# Nanobody variants against a Sphingomonadales barstar domain protein

The target was a barstar (barnase inhibitor) domain-containing protein from Sphingomonadales.

Target sequence: MHTLKLDGSCWSSKEDFYDALAATLGSFSGHGRNADAFLETMVYYLHLNTIQPPYVVVVEDAPKALLPFLHDFASWVAEARQDRIDDPDWGEDIEVAVRVE

Starting nanobody (VHH), numbered sequentially along the chain: EVQLVESGGGLVQAGGSLRLFCAASGFTVSDYTVSWLRQAPGKRREWVALILRLGETLNADSVKDRFTISRDNAKNTVSLQMNSLKPEDTAIYFCARNREDFFHFFDSGYDYWGQGTQVTVSS

Co-folded model of the target and the binder:
Amino acid sequence: MHTLKLDGSCWSSKEDFYDALAATLGSFSGHGRNADAFLETMVYYLHLNTIQPPYVVVVEDAPKALLPFLHDFASWVAEARQDRIDDPDWGEDIEVAVRVE
Amino acid sequence: EVQLVESGGGLVQAGGSLRLFCAASGFTVSDYTVSWLRQAPGKRREWVALILRLGETLNADSVKDRFTISRDNAKNTVSLQMNSLKPEDTAIYFCARNREDFFHFFDSGYDYWGQGTQVTVSS
């Protein structure tokens, strides 16, 4: 289990979170900076990131303005993980999570 | 007008090979990311491979090193070489241009699509 800590104290936008996430996961150079792209590579196309499950991304000290989005993103990761478990073609649990602290 | 036209599909025995071609018009293939996707009967369309503007390629894990995407800038085409074909590779194969403003691998990540070409792999 890897714990991947992101320091959000200097972020001003969602793009800052996505850039930090891409850097910590070791995402490929053309990776989209949007939730759908990360849900796809964190839960389905795992090999497109260097860091492989199991891991948890822990976001620390993010600005209050970003917290609703960050909690939503954490939820979407959990939902995509459950969707994979329920999908007859994929069917395996991939241990990935995002926590906001 | 942007168009993508696939060709090269057909019937092949398991273990065989096929090469698909995607002829692009209305844009220069080296200016965009271009992808191959496929849709098997009763399944969702899935991403298979892509080639980035600078030429780097990525494949879905399901096709690993069996498929190779490539680009011919002089002919403005993108190709998919498919080796060691399996019955589970049977699908309609689509060429699509990736969106630059909202890049991801599901259908909404593409702004133009070809009509598709059928690949059938018999056991």

All structures and binding changes described here were predicted by computation, and none was measured experimentally.

## CDR2 and CDR3 against the target's helices and loops

The first design combined N59G, F102L and F106Y and was predicted to bind more weakly than the starting nanobody, which served as the baseline. Binder N59 had made a backbone hydrogen bond to target H47, while binder F102 lay against target N34, and binder F106 contacted target E40 through packing and a backbone hydrogen bond. The variant could not be placed reliably on the target, so the responsible substitution was unclear.

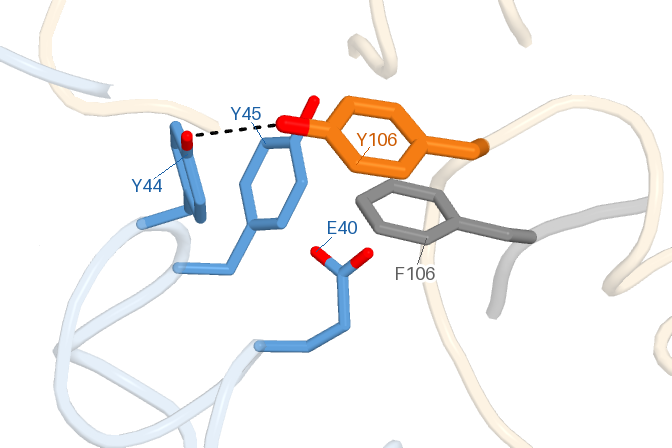
Binder substitution F106Y near target E40, Y44 and Y45, with the old side chain in gray, the new one in orange and target residues in blue. Each close-up shows one of several predicted models, with close polar atoms joined by dashes; the text counts only contacts that most of the models share.

L58F, F102M and F103I together were disfavored by the calculation. In the baseline, binder L58 rested on target F28 and L48, and binder F103 covered target F28 and G32 while forming a backbone hydrogen bond to target N34. No dependable complex emerged for the variant. Removing two adjacent aromatic rings may have cost packing, or the larger residue at 58 may have crowded its neighbors.

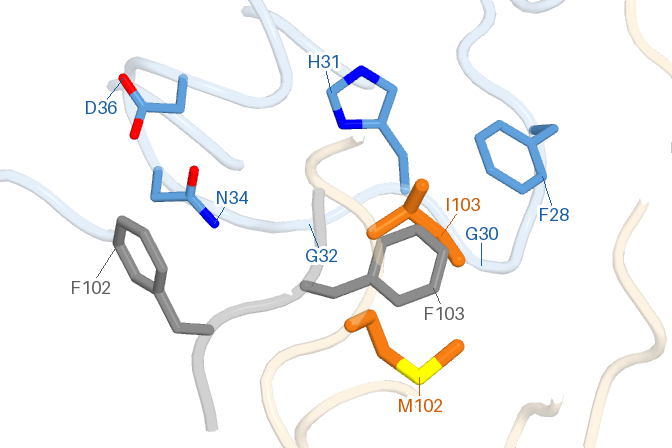
Binder substitutions F103I and F102M beside target F28, G30, H31, G32, N34 and D36.

F105S alone was predicted to weaken binding. Binder F105 had sat among target F28, E40, Y45 and L48, with a backbone hydrogen bond to E40, and with serine the binding position became uncertain. Serine can keep a backbone bond in principle, but it was probably too small and polar to cover this largely hydrophobic patch.

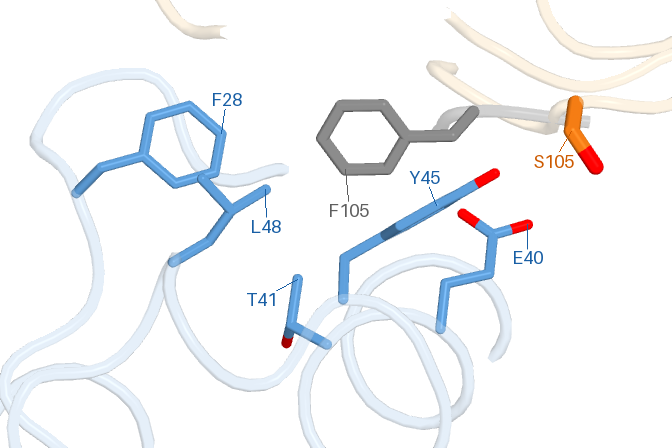
Binder substitution F105S, overlaid on the baseline pose, with target F28, E40, T41, Y45 and L48.

The calculation disfavored the pairing of L58N with F106S. Small polar residues replaced the leucine touching target F28 and L48 and the ring lying against target E40, and no clear binding arrangement remained. Loss of nonpolar surface was a plausible cause at either site.

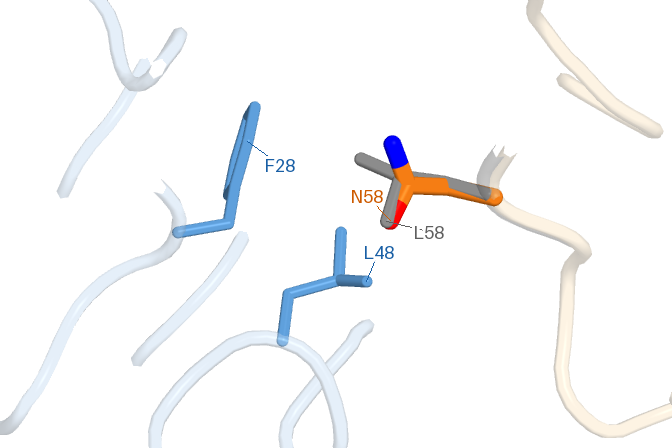
Binder substitution L58N, overlaid on the baseline pose, with target F28 and L48.

A design carrying L52I and N59G had weaker predicted binding. Binder L52 had only grazed target S29, whereas binder N59 had its backbone bond to target H47. The variant's contacts could not be trusted. Glycine's flexibility or isoleucine's branching near the backbone may have unsettled CDR2, but neither substitution was tested alone.

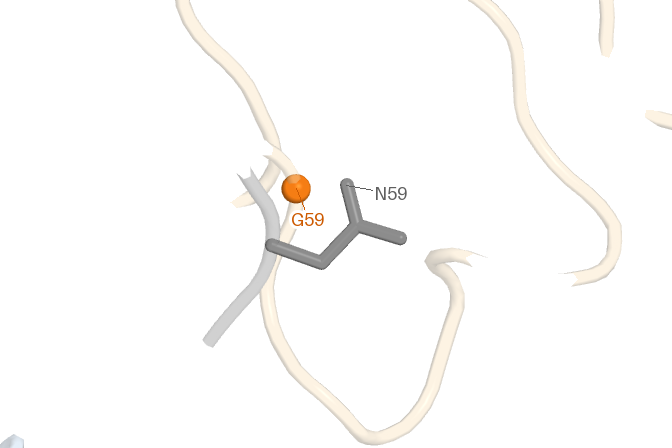
Binder substitution N59G, with no target residue near enough to be drawn.

F103R was disfavored relative to the baseline, which was still the starting sequence. The phenylalanine had packed against target F28 and G32, and the arginine variant found no well-defined position. A glycine leaves the target's backbone exposed for a flat ring to lie on, so a flexible, charged side chain was probably a poor match.

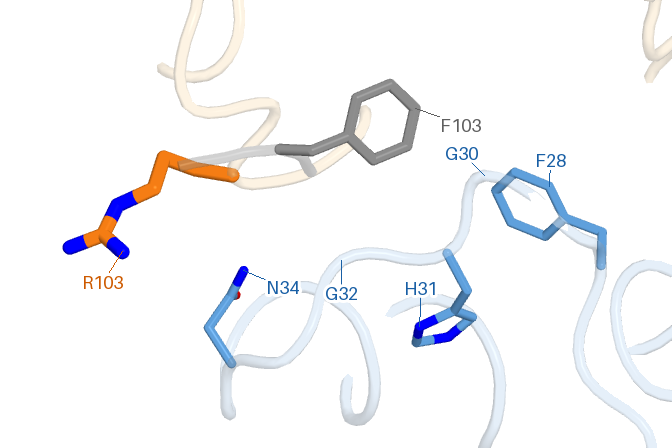
Binder substitution F103R beside target F28, G30, H31, G32 and N34.

## The surface from target F28 to D36

The combination of L58I, F102Y and F103W was predicted to strengthen binding and became the baseline. Binder Y102 kept the packing on target N34 and also reached target D36, with which it formed a hydrogen bond. Tyrosine plausibly suited this site because it retains the ring and adds a hydroxyl that can donate to a carboxylate. Binder F105 also gained contact with target T41.

The other substitutions each gave something up. Binder I58 touched target F28 but no longer L48, and binder W103 kept target F28 and the backbone bond to N34 but lost G32. The contacts pointed toward Y102, although the outcome belonged to all three substitutions together.

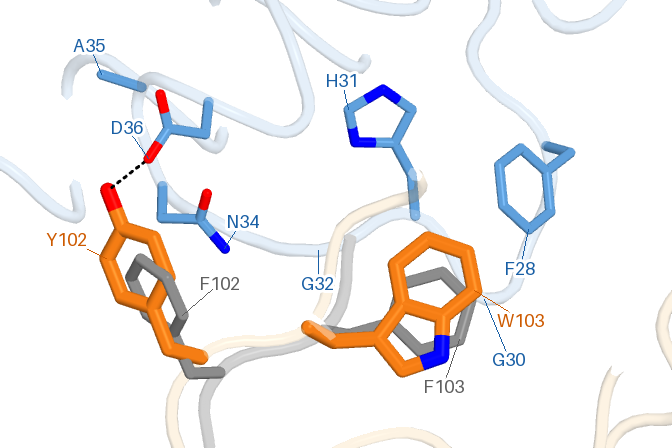
Binder substitutions F103W and F102Y with target F28, G30, H31, G32, N34, A35 and D36.

W103F, made on that new baseline, was favored by the calculation and carried forward with I58 and Y102. The restored phenylalanine packed on target G30 and G32 as well as F28, and it kept the backbone bond to target N34. Elsewhere, binder K43 regained its salt bridge with target D89. This single substitution isolated a preference for phenylalanine over tryptophan, probably because the smaller ring sat more closely against the glycine-rich loop.

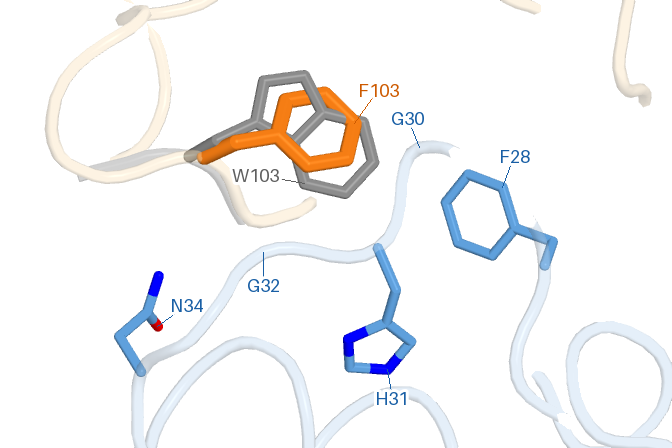
Binder substitution W103F beside target F28, G30, H31, G32 and N34.

## CDR3 along the E40 helix and adjoining loops

F105H was predicted to weaken binding greatly. Binder F105 had packed against target F28, E40, T41, Y45 and L48, while the histidine variant gave no reliable complex. Histidine keeps a ring but is smaller and more polar. Taken with the serine result, this suggested that the site needed hydrophobic bulk.

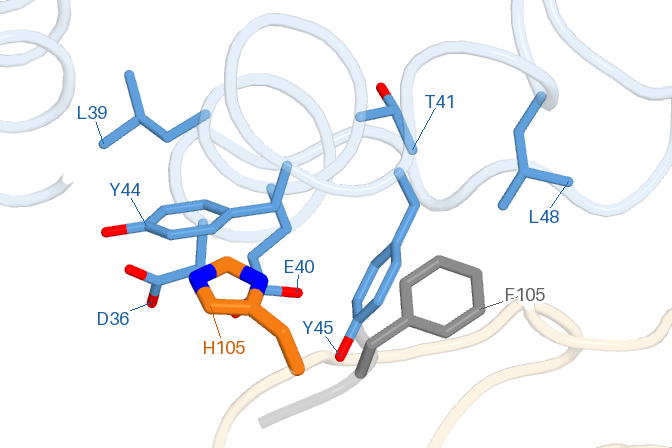
Binder substitution F105H, overlaid on the baseline pose, with target D36, L39, E40, T41, Y44, Y45 and L48.

The calculation strongly disfavored F103P. Proline removed the ring that had covered target F28, G30 and G32, and the nanobody's placement became uncertain. Proline also restricts the backbone and lacks an amide hydrogen, so it may have disrupted both the shape of CDR3 and the backbone bond to target N34.

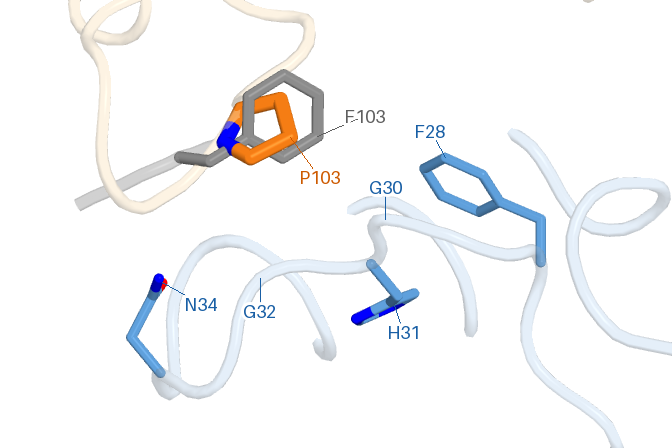
Binder substitution F103P beside target F28, G30, H31, G32 and N34.

With I58F and H104Y, predicted binding fell far below the baseline. Binder H104 had fitted against target D36, A37 and E40 and hydrogen-bonded to E40, while binder I58 touched target F28. New contacts could not be assigned. Tyrosine may have been too long to reproduce histidine's bond on this acidic helix, though phenylalanine at 58 had also appeared in an earlier disfavored design.

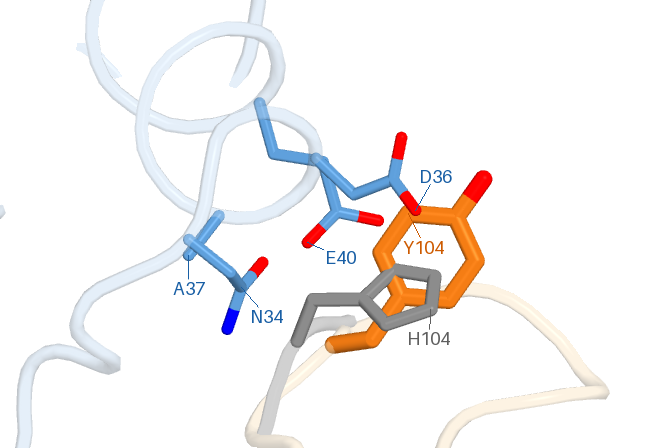
Binder substitution H104Y with target N34, D36, A37 and E40.

A design with L52D, H104N and F106M was heavily disfavored. In the baseline, binder L52 had no persistent target contact, binder H104 bonded to target E40, and binder F106 packed on target E40, Y44 and Y45. The variant lacked a credible bound arrangement. The shorter asparagine may have missed the glutamate, methionine may have matched the target's tyrosines less well, or the new charge may have disturbed CDR2.

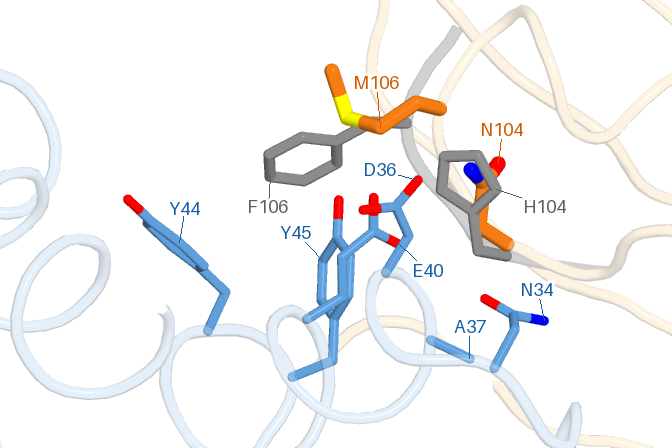
Binder substitutions H104N and F106M with target N34, D36, A37, E40, Y44 and Y45.

F103Y, F105M and F106Q together were expected to bind much more weakly than the baseline. The three phenylalanines had spanned the target from its F28 loop to Y44, Y45 and L48, and without them no convincing complex was obtained. Each replacement either added polarity or removed a ring, which may have degraded this packing, but their effects could not be separated.

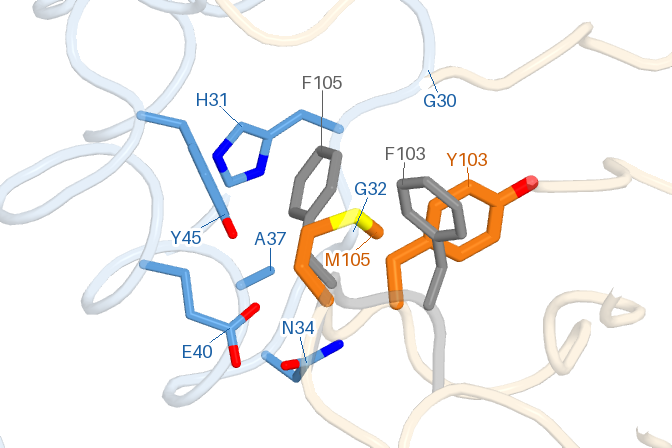
Binder substitutions F103Y and F105M, overlaid on the baseline pose, with target G30, H31, G32, N34, A37, E40 and Y45.

## CDR2 and the patch around target F28, H47 and L48

L52Y on its own caused a large drop in predicted binding. Binder L52 had made no consistent contact with the target, and the variant could not be positioned with confidence, so the contacts did not explain the result. The bulky ring might have displaced neighboring parts of the nanobody.

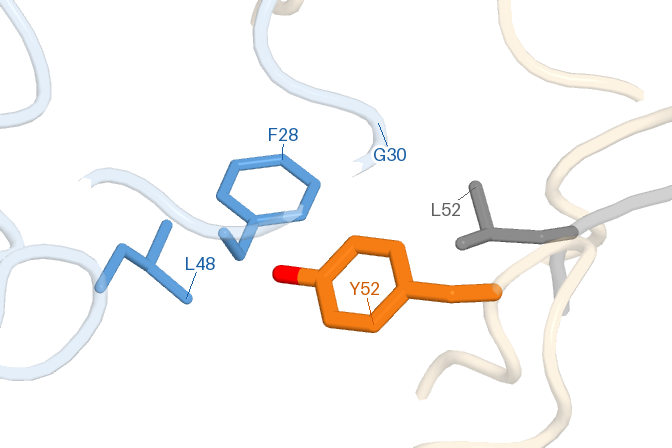
Binder substitution L52Y near target F28, G30 and L48.

N59R with F106Y was strongly disfavored by the calculation. The original residues had made backbone hydrogen bonds to target H47 and E40, respectively, and binder F106 had also packed on target Y44 and Y45. The variant's binding mode was unresolved. Both designs containing F106Y also changed position 59, so the added hydroxyl could not be singled out as the cause.

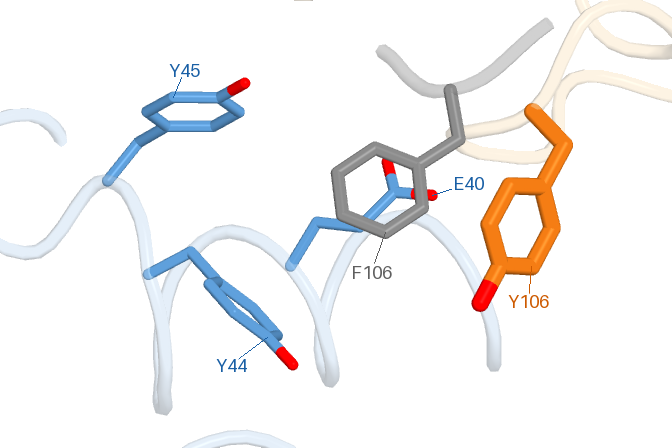
Binder substitution F106Y, overlaid on the baseline pose, with target E40, Y44 and Y45.

R53P with I58L was predicted to strengthen binding, and both substitutions were kept. Binder L58 reached target F28 and L48, where isoleucine had touched only F28, suggesting that leucine's branching farther from the backbone better bridged the pair. Binder position 53 had no lasting target contact as either arginine or proline. Proline might have helped by stiffening CDR2, but its contribution was not isolated.

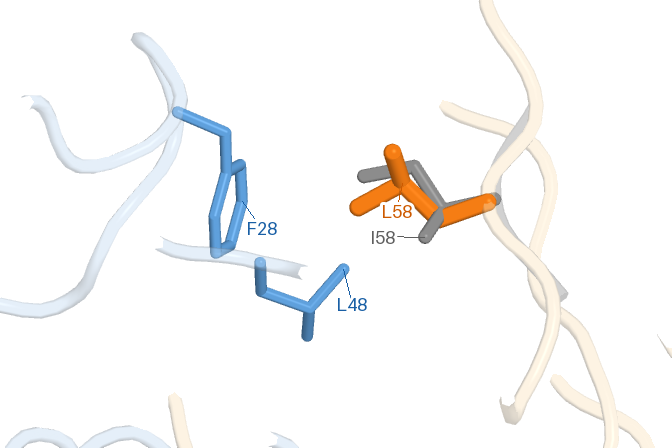
Binder substitution I58L beside target F28 and L48.

## The interface as a whole

The design produced by R53P and I58L was the best of the series. It differed from the start only by R53P and F102Y, yet was predicted to bind much more strongly. Its interface was modelled with moderate confidence.

Best design: EVQLVESGGGLVQAGGSLRLFCAASGFTVSDYTVSWLRQAPGKRREWVALILPLGETLNADSVKDRFTISRDNAKNTVSLQMNSLKPEDTAIYFCARNREDYFHFFDSGYDYWGQGTQVTVSS

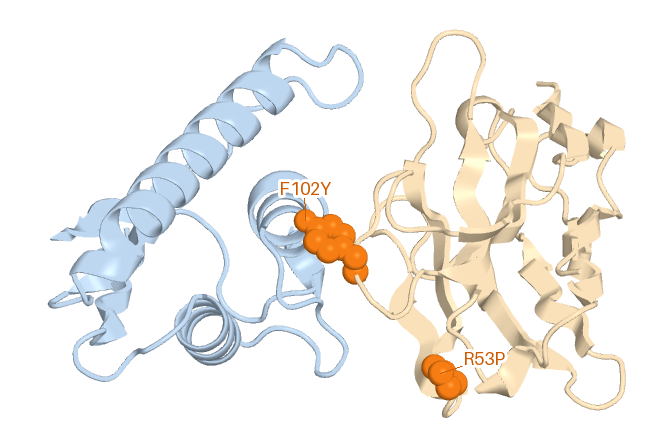
The whole final complex, with the target in pale blue, the binder in pale orange and the side chains that differ from the start as orange spheres.

The predictions favored an aromatic run in binder CDR3, with a distinct role at each position. Y102 offered a hydrogen bond to target D36, F103 laid a nonpolar ring on target F28 and G32, and H104 supplied a compact hydrogen-bonding partner for target E40. Binder F105 covered the patch around target F28, Y45 and L48, and binder F106 met target Y44 and Y45. Backbone bonds to target N34 and E40 anchored this stretch.

Around that core, the favored binder had leucine at 58 to bridge target F28 and L48, and it kept N59 and D61 against target H47. In the framework, binder W47 packed on target Y45 and L48, while the positively charged binder K43 and R44 paired with target D89 and D87, respectively. These framework positions were never varied.

The clearest choices to avoid, according to the calculations on single substitutions, were serine or histidine at binder position 105, arginine, proline or tryptophan at 103, and tyrosine at 52. Replacements of binder N59, H104 and F106 were tested only in combinations, all disfavored, so the predictions supported keeping those residues with less certainty.